Mutating a minibinder against a putative bacterial pterin-4-alpha-carbinolamine dehydratase

The surface we are looking at is an exposed strand edge, with a helix alongside and loops at either end. It belongs to our target, a putative bacterial pterin-4-alpha-carbinolamine dehydratase, and a 71-residue minibinder covers it with its first strand and second helix. All structures and binding effects here are computed estimates that await experimental confirmation.

Here is the target: MRTNDANKLLANRSCRSCVWGVKLPGEKIGEYKSQISSEWSFESDGGIEKLYRRWKFKNFNEAKAFVDKISELAEAEGHHPDITFSYDYVEIVLYTHKAGGLAEEDFILAAKIDKIL

And here is the starting binder: DKNKGYKYILKRTPDKLIFKVVDRDGKEAMVLFNPDMTKEEFKELAKKKGIENVDYDFLYEIALSLLKKRQ

Backbone model:
């Protein structure tokens, strides 16, 4: 049985177990970035490095349904993204304010978001 | 469509939700949402802040969902 390999996947971890707000070093950021969708990109805003991703939808109802799923996940994990949505798209920004940048919980949530659709 | 061209931005603080709307011209309006706010209080405040032509019921429910604290 290979339970240890499954437990190392970001999507199988809990943001609640990582409530440290610890800024990741660059090598860990690169390692974790390789474990989430290539659709996530890095963005810098006010000197703070963040994860960014945009999804397109047919209409507002589909965008809304996705926002609902994100909200449920964020509440379950205790970590909340910045959400921008409009008629036919949703944008998610992830970072940890206490860390002043990217922390483990940001990549864990990104990996879980990858599984929603 | 009343939502076309509008952006809805939701950012959470420890005890409030920052709800911002950007209209088609890029003008911004902002409401600080809290867990004690009723749907009608939200609608009234949003209108006073210039947030118009939106699905207030949907936005209230999303804002409430995002503000709930972990038990």
């Amino acid at each position: 049985m290979r339970t240890n390999d499954a437990n190392k996947l970001l999507a199988n971890r809990s943001c609640r177990s990582c409530v440290w707000g610890v800024k990741l070093p660059g090598e860990k950021i690169g390692e974790y970035k390789s474990q989430i969708s290539s659709e996530w990109s890095f963005e810098s805003d006010g000197g703070i490095e963040k994860l960014y991703r945009r999804w397109k939808f047919k209409n507002f109802n589909e965008a809304k349904a996705f926002v609902d799923k994100i909200s449920e996940l964020a509440e379950a994990e205790g970590h909340h993204p910045d959400i921008t949505f409009s008629y036919d798209y949703v944008e998610i920004v992830l970072y940890t304010h206490k860390a002043g940048g990217l922390a483990e919980e940001d990549f864990i949530l990104a990996a879980k978001i990858d599984k929603i659709l | 469509d009343k939502n076309k061209g509008y952006k809805y931005i939701l950012k959470r603080t420890p005890d409030k939700l920052i709800f911002k709307v950007v209209d088609r011209d890029g003008k911004e309006a902002m409401v600080l949402f809290n867990p004690d706010m009723t749907k009608e209080e939200f609608k009234e405040l949003a209108k006073k802040k210039g947030i118009e032509n939106v699905d207030y019921d949907f936005l209230y429910e999303i804002a409430l969902s995002l503000l709930k604290k972990r038990q």

Each step mutates the parent sequence, meaning the best design so far.

We begin with N3H+R12Q. Binder Asn3 touches target Phe60, and binder Arg12 hydrogen-bonds to target His80. The variant is predicted to bind about as well, so the parent sequence stays. Both new residues touch the same partners, and a backbone hydrogen bond with target Asp82 may offset the lost bond.

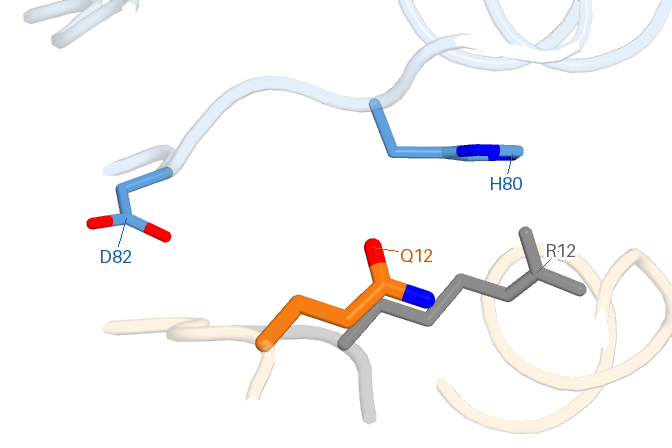
R12Q beside target His80 and Asp82, with the old side chain gray, the new one orange and target residues blue. Throughout, dashed lines are the polar contacts of just the one model drawn; the text counts only contacts that most of the models share.

Next is N3L+I9A, where binder Asn3 meets target Phe60 and binder Ile9 rests on target Thr84. We drop this one, as predicted binding is far worse. It cannot be placed reliably on the target, perhaps because alanine supports a strand less well than isoleucine.

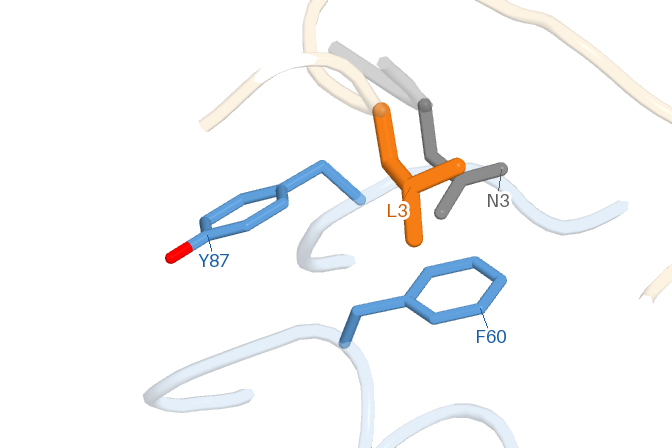
N3L beside target Phe60 and Tyr87.

In D1Q+L10N, binder Asp1 touches target Tyr87, while binder Leu10 pairs backbones with target Ile83 and lies against it and Phe85. Modelled binding trails the parent sequence badly. No dependable pose emerges, plausibly because a polar amide suits that greasy patch poorly.

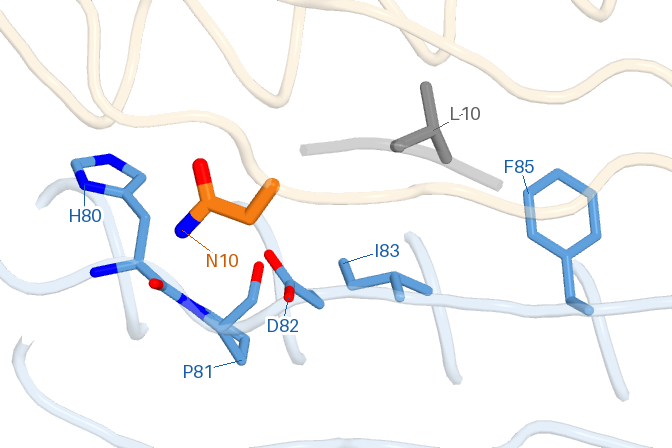
L10N, overlaid on the earlier pose, with target His80, Pro81, Asp82, Ile83 and Phe85.

L10Q+K11F replaces that same leucine and binder Lys11, which touches target Asp82. The computed verdict is strongly detrimental. Placement is again uncertain, which casts more suspicion on a polar residue at binder position 10.

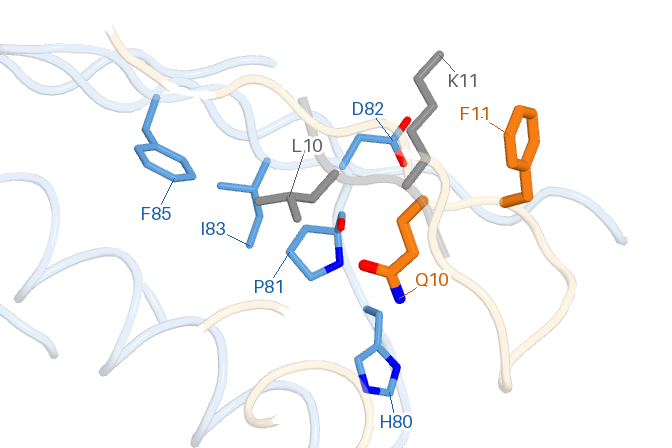
L10Q+K11F, overlaid on the earlier pose, with target His80, Pro81, Asp82, Ile83 and Phe85.

Now take R12W+F58L. Binder Arg12 bonds to target His80, and binder Phe58 sits against target Phe60, Lys64 and Phe85. The pair is expected to leave the binder less able to bind. The pose shifts, and tryptophan touches target His80 and Ile83 without the hydrogen bond. Leucine finds no lasting partner, so either mutation could be responsible.

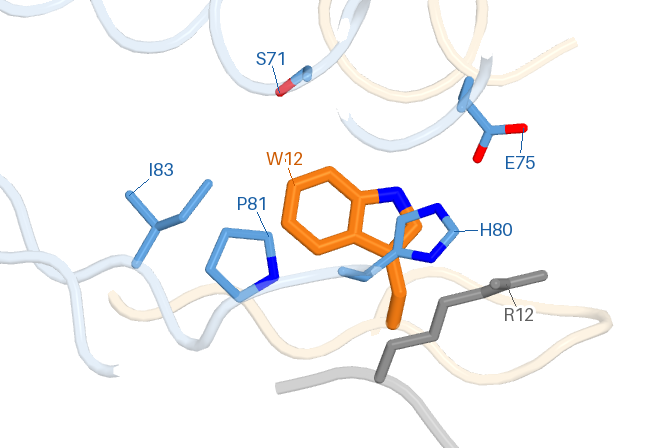
R12W among target Ser71, Glu75, His80, Pro81 and Ile83.

I9V+R12I changes the binder strand's contacts with target Thr84 and His80. We drop it for weaker predicted binding. Isoleucine cannot make arginine's side-chain hydrogen bond, but without a trustworthy pose that explanation is a guess.

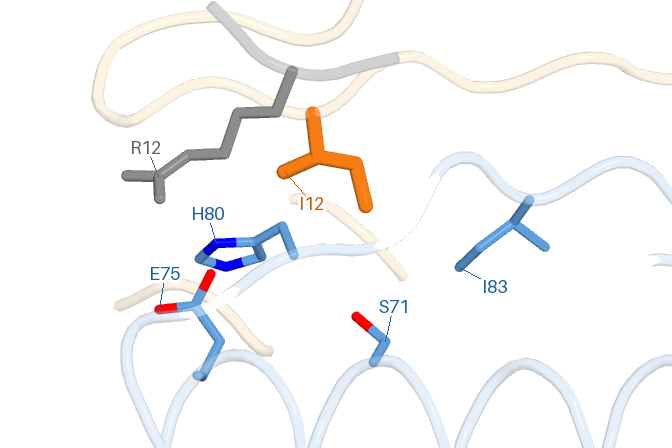
R12I with target Ser71, Glu75, His80 and Ile83.

K69I+R70H takes us to the binder's tail, where Lys69 grazes target Glu75 and binder Arg70 touches target Arg16. Predicted binding surpasses the parent sequence, and both mutations carry forward. In a shifted pose, isoleucine meets target Asp68, Ser71 and Glu72, while histidine hydrogen-bonds to target Ser71 and Glu75. Binder Arg12 also gains a salt bridge to that glutamate. A fuller grip on the target helix probably helps.

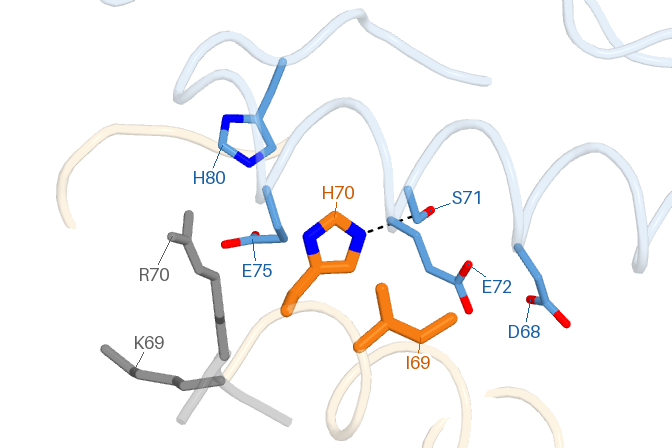
K69I+R70H, with the old binder overlaid on the new pose, beside target Asp68, Ser71, Glu72, Glu75 and His80.

For K7L+L66Q, binder Lys7 currently touches target Thr84, and binder Leu66 touches target Lys64. The prediction comes back severely detrimental. There is no reliable pose to inspect, though glutamine may spoil the binder helix's hydrophobic face.

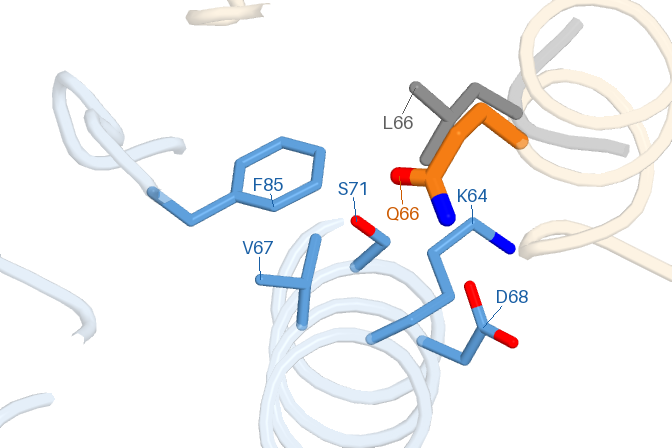
L66Q, overlaid on the earlier pose, with target Lys64, Val67, Asp68, Ser71 and Phe85.

K4Y+L66P changes that leucine again, along with binder Lys4, which rests on target Tyr87. The variant is predicted to bind less well. Tyrosine keeps that contact, proline meets target His80, and binder Arg12 loses its salt bridge. Proline may be distorting the binder helix.

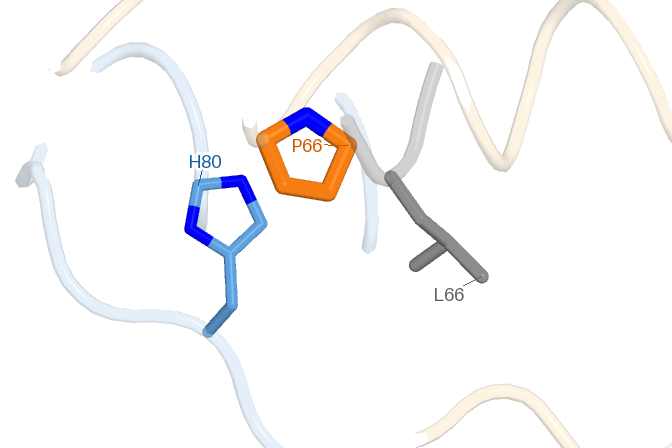
L66P beside target His80, with the old binder overlaid on the new pose.

In G5N+I69A, binder Gly5 just brushes target Tyr87, and binder Ile69 lies on target Asp68, Ser71 and Glu72. This is a keeper, with better predicted binding, and becomes the parent sequence. Asparagine makes no steady contact, but the pose moves and alanine settles against target Ala74, Gly78, His79 and His80. Binder Asp55 gains a salt bridge to target Lys64. The smaller side chain may permit this new seating.

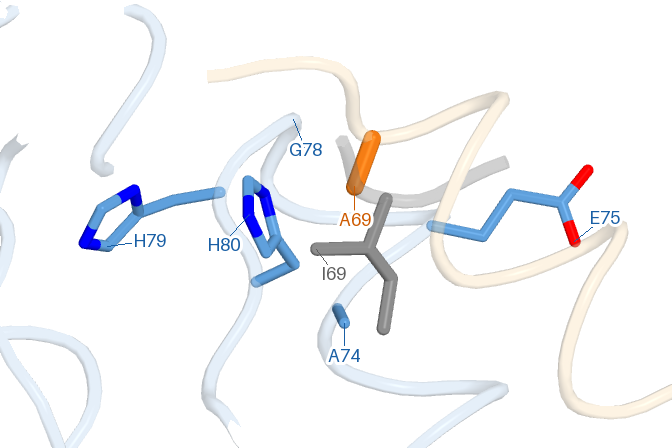
I69A, with the old binder overlaid on the new pose, beside target Ala74, Glu75, Gly78, His79 and His80.

I9Q+D55R changes that bridging aspartate and binder Ile9, still on target Thr84. Computed binding falls far behind the parent sequence. Glutamine keeps the contact, but the bridge disappears, the pose shifts, and binder Phe58 leaves target Lys64, Val67 and Phe85. Repulsion between the arginine and the target lysine is a plausible cause.

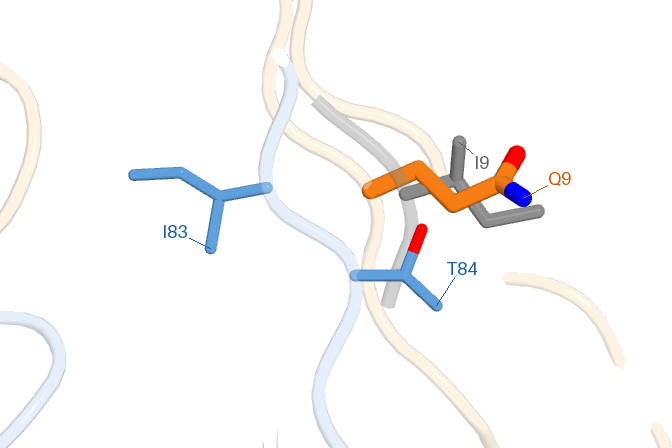
I9Q beside target Ile83 and Thr84.

Consider Y8H+K68Q. Binder Tyr8 lies on target Phe60 and Phe85, pairing backbones with the latter, and binder Lys68 forms a salt bridge with target Glu75. The modelled effect is heavily detrimental. No clear pose survives, and either the smaller, more polar ring or the missing charge could be why.

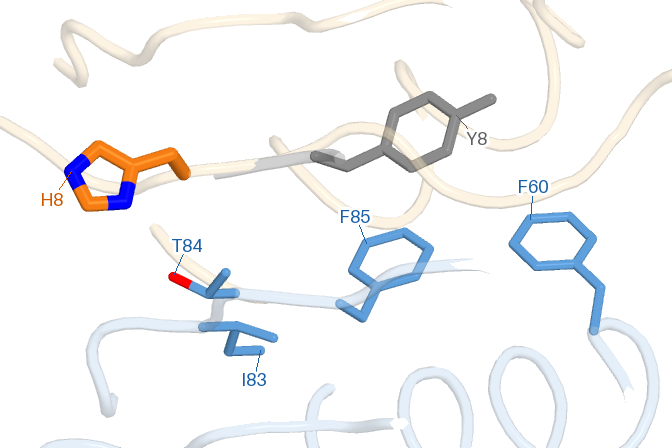
Y8H, overlaid on the earlier pose, with target Phe60, Ile83, Thr84 and Phe85.

F33V+K68R changes that same lysine and Phe33, in the binder's third strand, which has no stable target contact. The variant is expected to bind far better and becomes the parent sequence. Arginine keeps the bridge to target Glu75, and valine still has no steady partner. Binder Ala69 and Gln71 gain backbone hydrogen bonds to target His80 and Gly78, respectively. The tail seems better anchored, though we cannot credit either mutation alone.

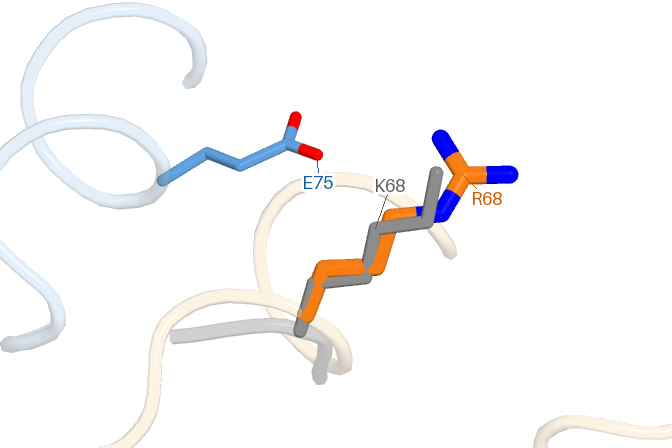
K68R beside target Glu75.

In K11R+R12I, the binder's Lys11 and Arg12 start against target Asp82 and His80. We drop it, since predicted binding is much weaker. Both contacts persist, and the new arginine adds a salt bridge to the aspartate. The tail's two new hydrogen bonds vanish, however, which may outweigh that gain.

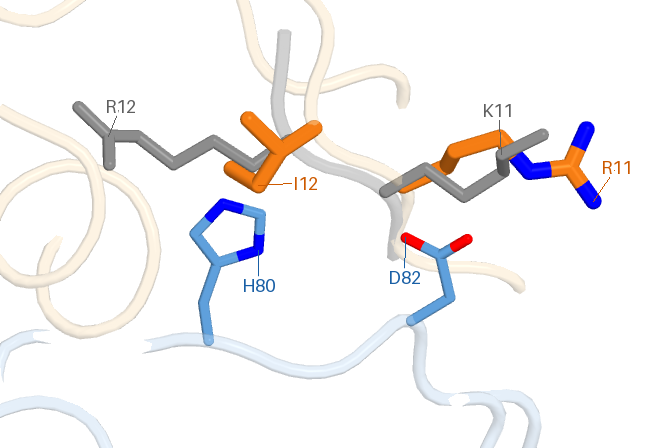
K11R+R12I beside target His80 and Asp82.

R12I+S65T repeats the mutation next to target His80 and changes binder Ser65, which touches target Ser71 and hydrogen-bonds to target Glu75. Expected binding trails the parent sequence. The same neighbours remain, but threonine lacks serine's bond and binder Ala69 lets go of target His80. Both losses could matter.

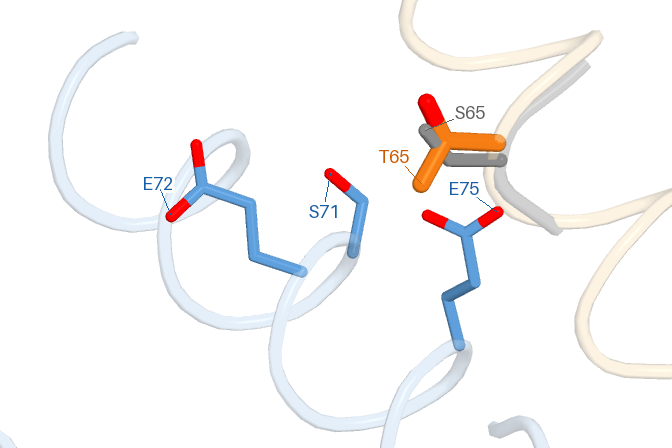
S65T beside target Ser71, Glu72 and Glu75.

With K7N+L10F, we return to binder Lys7, on target Thr84, and binder Leu10, on target Ile83 and Phe85. The computed verdict is sharply detrimental. Asparagine hydrogen-bonds to target Ser86 and Tyr89, and phenylalanine keeps leucine's contacts, yet both backbone bonds at the tail are lost. Perhaps the bulkier ring disturbs the fit.

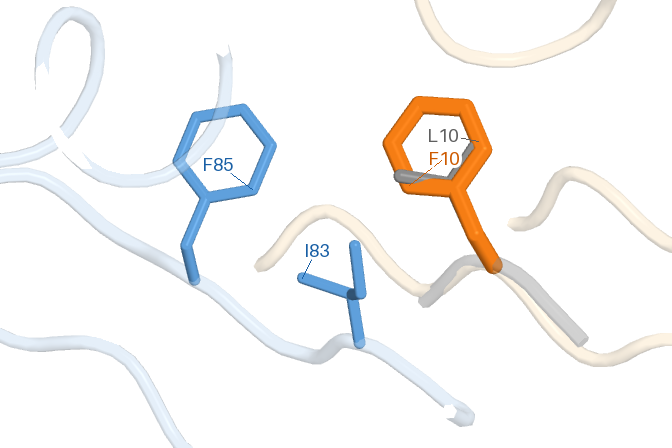
L10F beside target Ile83 and Phe85.

K11R+F58W changes binder Lys11, on target Asp82, and binder Phe58, on target Lys64, Val67 and Phe85. The variant is predicted to bind about equally well, so the parent sequence stays. Arginine bonds to target Asp82, Thr84 and the Ile83 backbone, and tryptophan adds a hydrogen bond to target Asp68. Binder Ala69 loses its bond to target His80, possibly cancelling those gains.

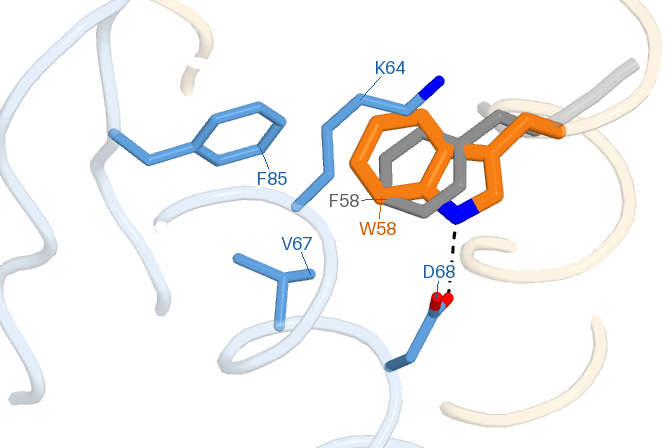
F58W among target Lys64, Val67, Asp68 and Phe85.

The best design therefore carries G5N+F33V+K68R+K69A+R70H relative to the start, and is predicted to bind far better, with a confidently modelled interface.

Its sequence is: DKNKNYKYILKRTPDKLIFKVVDRDGKEAMVLVNPDMTKEEFKELAKKKGIENVDYDFLYEIALSLLRAHQ

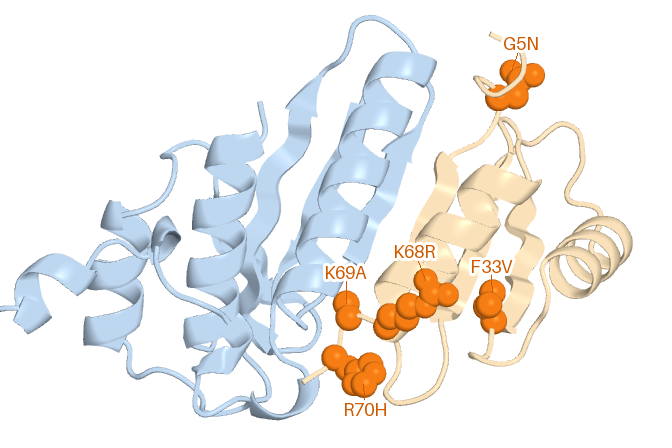
The final complex, with the target pale blue, the binder pale orange and side chains that differ from the start as orange spheres.

So what does this target want? The predictions favor a binder strand paired with target Ile83 and Phe85, carrying a large aromatic at position 8 and a leucine-sized hydrophobe at 10. Position 12, beside target His80, seems to prefer a long polar side chain, arginine or glutamine.

Along the target helix, they favor hydrophobic binder residues at 58, 62 and 66, flanked by complementary charges: Asp55 for target Lys64, and binder Arg68, assisted by Ser65, for target Glu75. In the tail, they favor a small residue at 69 and backbone bonds to target Gly78 and His80.

The changes to avoid appear to be polar or bulky residues at binder position 10, hydrophobic ones at 12, a positive charge at 55, and proline or glutamine at 66. Because the mutations come in pairs, each of these preferences is an inference. Extra bonds elsewhere bring no predicted gain in the variants that loosen the tail.